# Binding the helical surface of FliT

The binder covers a long, mostly helical surface of the flagellar protein FliT from Ammonifex. At one end, aliphatic side chains and a tryptophan lie beside a loop. The middle mixes hydrophobic and charged residues, and the other end presents a group of aromatic rings. The binder is a helical miniprotein of 89 residues.

Target sequence: MSERILETWLQLARLQREAITNRQKERLEHILAAKECLRRLLEKEGSLPSGEPAVSLVREILATEEEARLQLLEWKKEVRQEIDMLDRWREWAKNLYFTVRGRGES

Starting binder: MSREERRERRRRLRRKALAFLRARVRLSGDPELRRAVEALERSGDAPDPARLLRLIDQVRRSIASDARAILGDFRVSSRGNRRLRGVVR

Predicted complex (target, then binder):
Amino acid sequence: MSERILETWLQLARLQREAITNRQKERLEHILAAKECLRRLLEKEGSLPSGEPAVSLVREILATEEEARLQLLEWKKEVRQEIDMLDRWREWAKNLYFTVRGRGES
Amino acid sequence: MSREERRERRRRLRRKALAFLRARVRLSGDPELRRAVEALERSGDAPDPARLLRLIDQVRRSIASDARAILGDFRVSSRGNRRLRGVVR
Repeated sequence: MSERILETWLQLARLQREAITNRQKERLEHILAAKECLRRLLEKEGSLPSGEPAVSLVREILATEEEARLQLLEWKKEVRQEIDMLDRWREWAKNLYFTVRGRGES
Repeated sequence: MSREERRERRRRLRRKALAFLRARVRLSGDPELRRAVEALERSGDAPDPARLLRLIDQVRRSIASDARAILGDFRVSSRGNRRLRGVVR
């Protein structure tokens, strides 16, 4: 059982947290690809590591990923706000168009 | 609502739209988006509706790209975390 896989996972989780906190889409996509590769390697190991060093690493991984998840939820809220702004902007464009077309009558 | 109130709301929305677009230009570095924002700045209160719609479509593609990255993170993290939770218990 390789503690190195868990140590690498923790490194990736920390980079993930940083990329999300800074809204770095391309970095996040690369980190996620690396995490998927590492997940597949862990599946090839068959069994999960046990013992206090492995438990300590996993606890730290999960805590780091929870922090990243909370920041990701904030990023998701920002995307929703951008969609809402875009909808208001589209409405403004439509009103401008109607003003040009209909203005001559009113 | 009075004509003056409609003008002021329009000016406020335009200012907000420009601030949003400038931020997107900085994030993306897209030269077409930069040129479109500069043209919108020069047009003042009478922007071309067709140009606005093209710009909205361009921004929508950028937002869709952000949304895809967010969905990817949820997917990958869910898979990894499920396996790891077994270790701590």

Nothing here is measured in a lab: both the structures and the effects of mutations are computed predictions. Each mutant is compared with the baseline, the best design up to that point.

## Binder helix 3, along FliT's middle and loop

The mutation I70L leaves predicted affinity about the same. The binder's Ile70 rests against FliT's Leu72 and Trp75, whereas leucine keeps Trp75 and trades Leu72 for Leu28. Nearby contacts are both gained and lost, suggesting an even exchange between hydrophobic side chains of equal size. Ile70 stays.

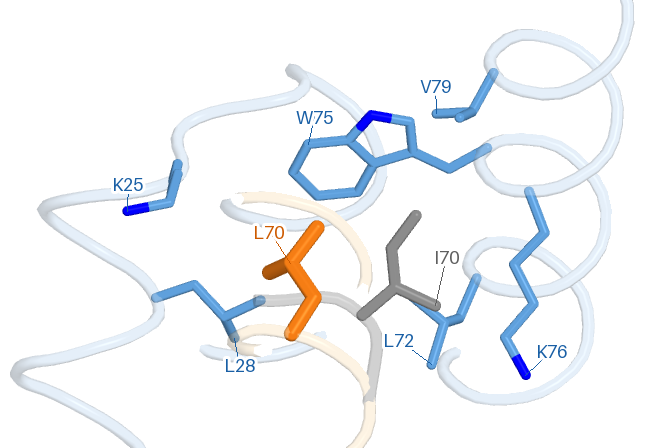
I70L, with the old side chain in gray, the new one in orange and target residues, including Leu28, Leu72 and Trp75, in blue. Dashes in these pictures mark polar contacts in a single prediction; some don't hold up in repeat predictions, and the text doesn't count them.

With V87W, predicted affinity increases. Near the end of helix 3, the binder's Val87 touches FliT's Leu48, Val55 and Val58. Tryptophan gives up the valines, lies against Leu48 and Pro49 in the target's loop, and hydrogen-bonds to that proline's backbone. The gain plausibly comes from the indole, which offers both a broad face and an NH donor that valine's side chain lacks. This mutant becomes the baseline.

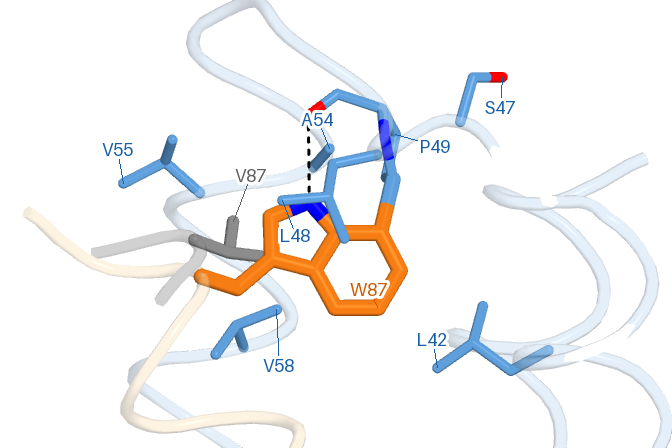
V87W beside FliT's Leu48, Pro49, Val55 and Val58.

I63L makes little difference to computed binding. Earlier in helix 3, the binder's Ile63 meets FliT's Glu82 and Ile83, and leucine keeps both while also reaching Leu86. An added contact need not improve a design, and Ile63 is retained.

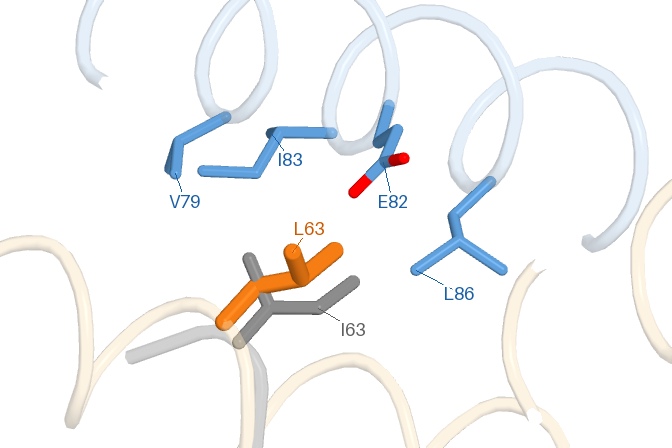
I63L with FliT's Glu82, Ile83 and Leu86.

Computed binding also holds steady for G80S. The binder's Gly80 only grazes FliT's Trp9 and Arg39, while serine settles against Trp9. There seems to be room for a small side chain but little reward for it, so the baseline keeps glycine.

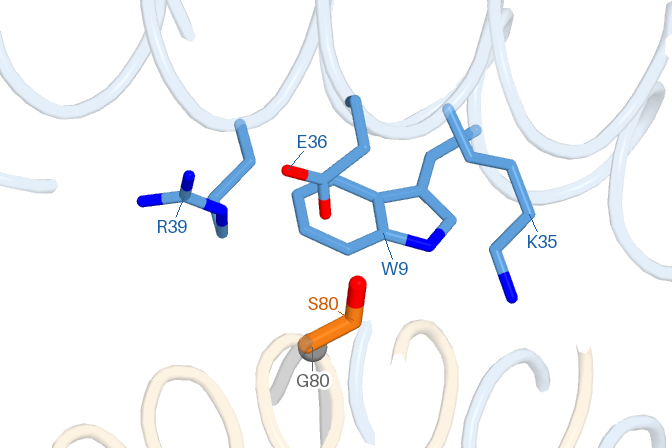
G80S near FliT's Trp9 and Arg39.

For D73E, predicted affinity is lower. The binder's Asp73 hydrogen-bonds to FliT's Gln16 and lies among its Leu28, Leu32 and Leu72. Glutamate preserves these contacts and adds a salt bridge to the target's Lys35, but it also approaches the target's Glu65, and the binder's Ser77 loses its own hydrogen bond to Gln16. Charge repulsion and the lost bond may outweigh the new ion pair. Asp73 stays.

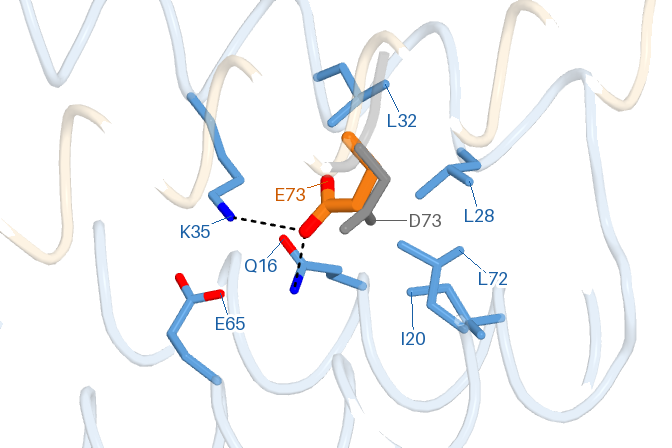
D73E among FliT's Gln16, Leu32, Lys35 and Glu65.

I70V sends computed binding sharply down. In the current baseline, the binder's Ile70 fits against FliT's Leu72, Trp75, Lys76 and Val79. Valine leaves that patch and touches the target's Lys25 instead, while neighboring contacts rearrange. Since leucine is tolerated in the starting design, the likely problem is reach: valine is a carbon short. The mutation is dropped.

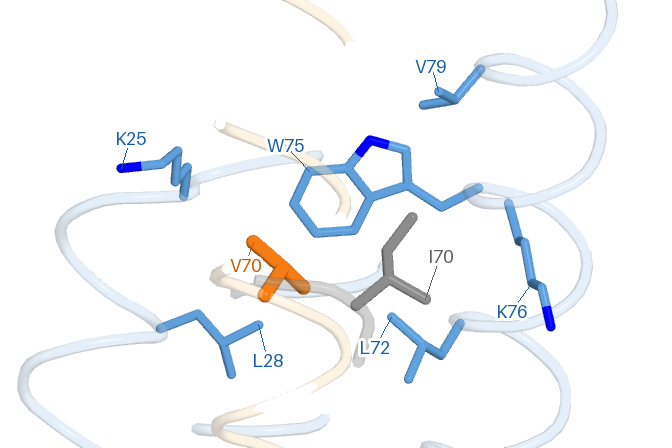
I70V with FliT's Lys25, Leu72, Trp75, Lys76 and Val79.

The L84E mutant underperforms in silico by a wide margin. The binder's Leu84 nestles among FliT's Trp9, Val58, Ile61 and Leu62. The mutant cannot be placed reliably on the target, so its contacts are unknown. A reasonable inference is that this nonpolar patch cannot repay the cost of stripping water from a carboxylate. Leu84 is kept.

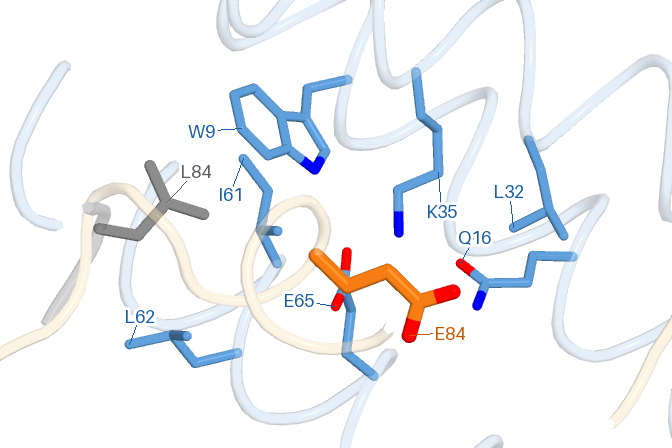
L84E, laid onto the earlier design's pose, with FliT's Trp9, Ile61 and Leu62.

With I70P, predicted affinity decreases steeply. The binder again loses the contacts of Ile70 with FliT's Leu72, Trp75, Lys76 and Val79, and proline sits by the target's Lys25 and Leu28. Like valine, proline has little reach, and it also lacks the backbone NH needed for regular helical hydrogen bonding. Either could contribute, and isoleucine remains.

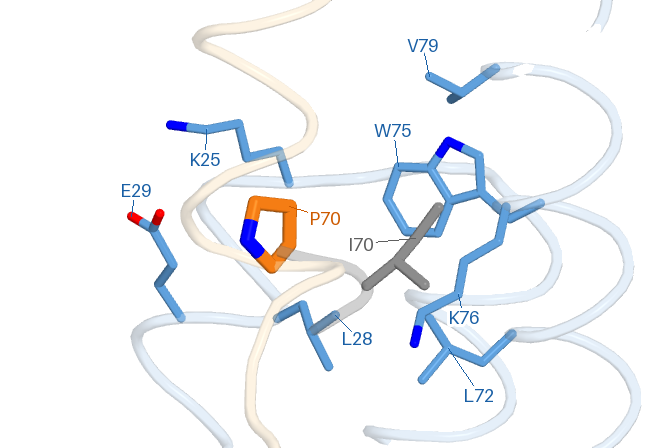
I70P with FliT's Lys25, Leu28, Leu72 and Trp75.

Computed binding goes down with D66M. The binder's Asp66 lies against FliT's Trp75, and methionine keeps that contact while adding the target's Lys25. Elsewhere, the binder's Arg60 parts from FliT's Leu86, and the binder's Leu53 meets FliT's Arg90. These exchanges do not clearly explain the decline. The baseline is unchanged.

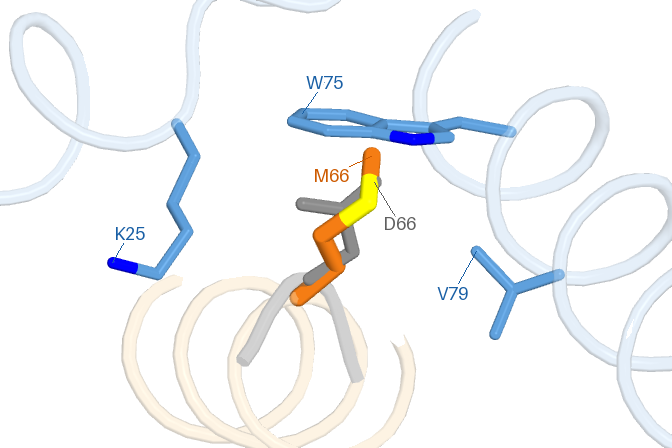
D66M beside FliT's Lys25, Trp75 and Val79.

G80Y underperforms the baseline in silico. Where the binder's glycine hardly reaches FliT, tyrosine leans on its Trp9 and Arg39 and hydrogen-bonds to its Glu36 and Arg39. However, the binder's Arg79 loses the target's Arg39, and the binder's Leu84 loses the target's Ile61. Given that serine is tolerated, the large ring may be making its contacts at its neighbors' expense. Gly80 stays.

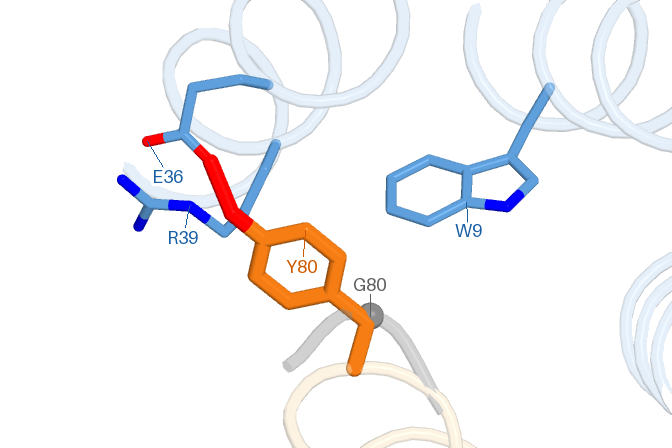
G80Y with FliT's Trp9, Glu36 and Arg39.

## Binder helices 1 and 3, around FliT's aromatic end

Predicted affinity is higher with R10I. In helix 1 of the baseline, Arg10 has no stable contact with the target, and isoleucine only brushes FliT's Leu96. The binder as a whole shifts, bringing its Arg12, Ala50 and Leu53 against FliT's Trp92, Tyr97 and Arg90, respectively, while giving up some contacts with the target's Lys25, Trp75 and Glu82. The benefit may come from this repositioning more than from the isoleucine's own contact. R10I/V87W is now the baseline.

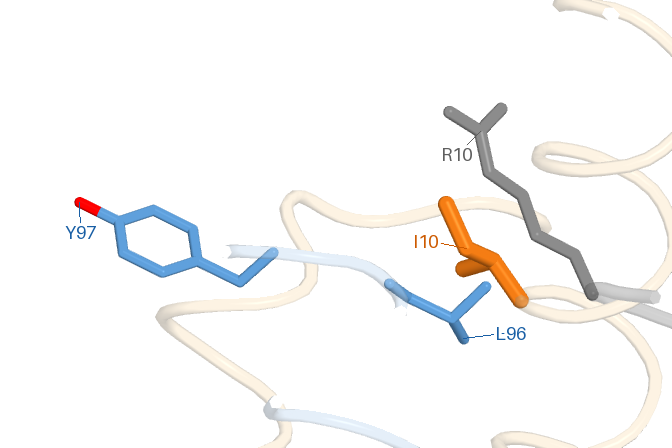
R10I near FliT's Leu96 and Tyr97.

L13Q leaves computed binding essentially level. The binder's Leu13 contacts FliT's Trp89, Trp92 and Ala93. Glutamine keeps both tryptophans, and the binder's Leu52 picks up the alanine, although some other helix 1 contacts are lost. A flexible polar side chain can apparently lie along these rings too. With no gain, Leu13 is retained.

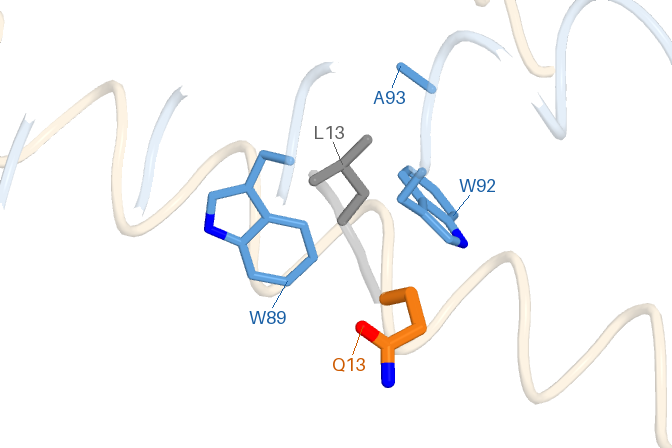
L13Q against FliT's Trp89, Trp92 and Ala93.

When I63L is made on this baseline, predicted affinity decreases. The binder's Ile63 now touches only FliT's Ile83, and leucine adds the target's Glu82. Farther away, the binder's Arg12 and Lys16 lose FliT's Trp92, and the binder's Arg60 loses FliT's Leu86. The same mutation is neutral before R10I, so its cost probably depends on the shifted pose. It is not carried forward.

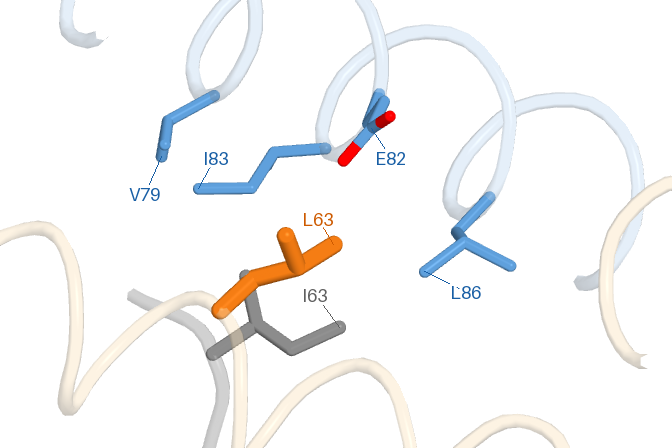
I63L with FliT's Val79, Glu82, Ile83 and Leu86.

P49V lowers predicted affinity. At the start of helix 3, the binder's Pro49 rests on FliT's Leu96 and Tyr97, and valine keeps both while adding Ala93. Yet the binder's Ala50 loses the target's Tyr97, and the binder's Arg60 loses the target's Ile83 and Leu86. Proline often suits the first turn of a helix, and here it may help position the residues that follow. It stays in place.

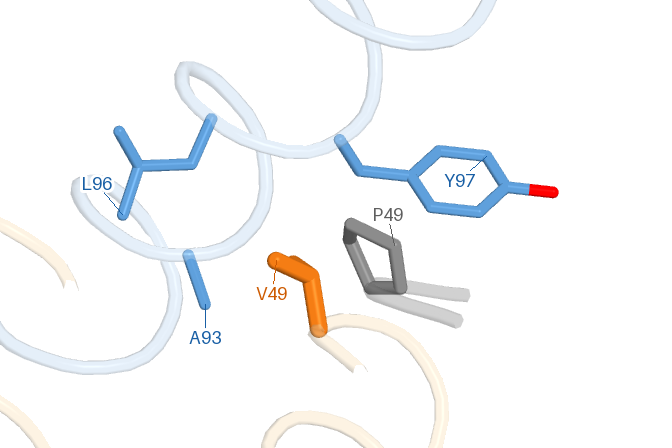
The binder's P49V beside FliT's Ala93, Leu96 and Tyr97.

With L13F, computed binding goes down. Phenylalanine in helix 1 keeps leucine's contacts with FliT's Trp89 and Trp92 but loses Ala93. Glutamine does the same without penalty, so that loss alone is an unlikely cause. Here the binder's Lys16 comes away from both tryptophans, whereas with glutamine it loses only Trp92, which suggests that the bulkier ring crowds its neighbors. Leu13 is kept.

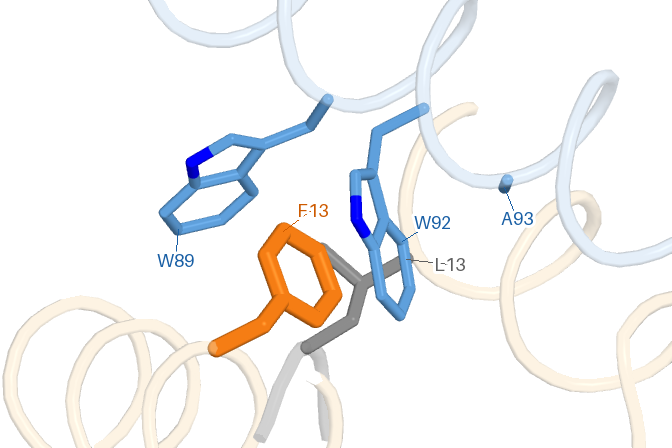
L13F against FliT's Trp89, Trp92 and Ala93.

## The center of binder helix 3

The A67F mutant outperforms the baseline in silico. The binder's Ala67 scarcely reaches FliT's Val79, while phenylalanine spreads across the target's Leu72, Trp75, Lys76 and Val79. The ring likely covers nonpolar surface that a methyl group leaves open, including the hydrocarbon part of the lysine. The mutation is carried forward.

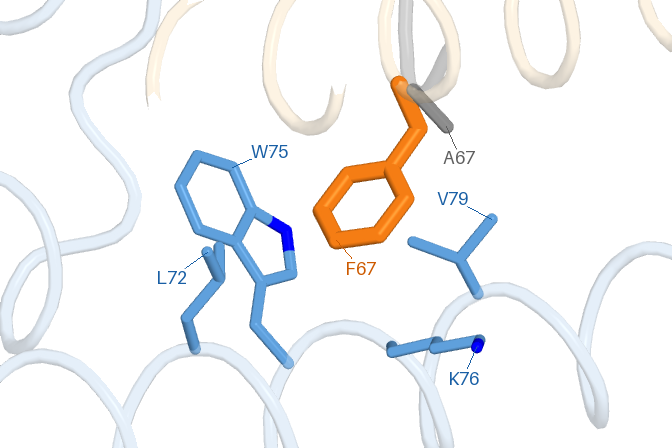
A67F with FliT's Leu72, Trp75, Lys76 and Val79.

## The whole interface

The best design overall is R10I/A67F/V87W. Its predicted affinity is far higher than that of the starting binder, and its interface is modelled with confidence.

Final binder: MSREERRERIRRLRRKALAFLRARVRLSGDPELRRAVEALERSGDAPDPARLLRLIDQVRRSIASDFRAILGDFRVSSRGNRRLRGWVR

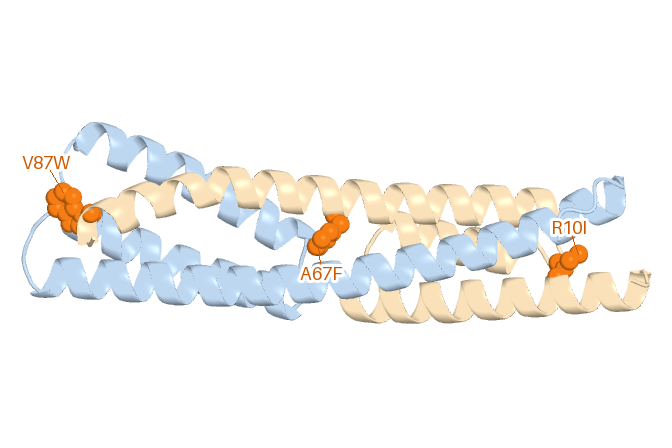
The final complex, with FliT in pale blue, the binder in pale orange and the side chains changed by R10I/A67F/V87W as orange spheres.

The predictions favor hydrophobic anchors spaced along FliT. At the loop end, they favor tryptophan at binder position 87, against the target's Leu48 and Pro49, and a nonpolar residue such as leucine at 84, against the target's Trp9, Val58 and Ile61. In the middle, around FliT's Trp75, they favor phenylalanine at binder position 67 and a side chain the size of isoleucine or leucine at 70.

Toward the aromatic end, the preferred binder has isoleucine at 10 and 63, proline at 49, and leucine or glutamine at 13. Its Arg24, Asp57 and Arg60 form modelled salt bridges with FliT's Glu82, Arg90 and Asp87, respectively, though no mutant tests their worth.

The predictions weigh most heavily against a negative charge at binder position 84 and against valine or proline at 70. They also disfavor bulky rings at 13 and 80, methionine for Asp66 and glutamate for Asp73. Overall, they favor added bulk where it covers nonpolar surface on FliT while leaving the neighboring anchors in place.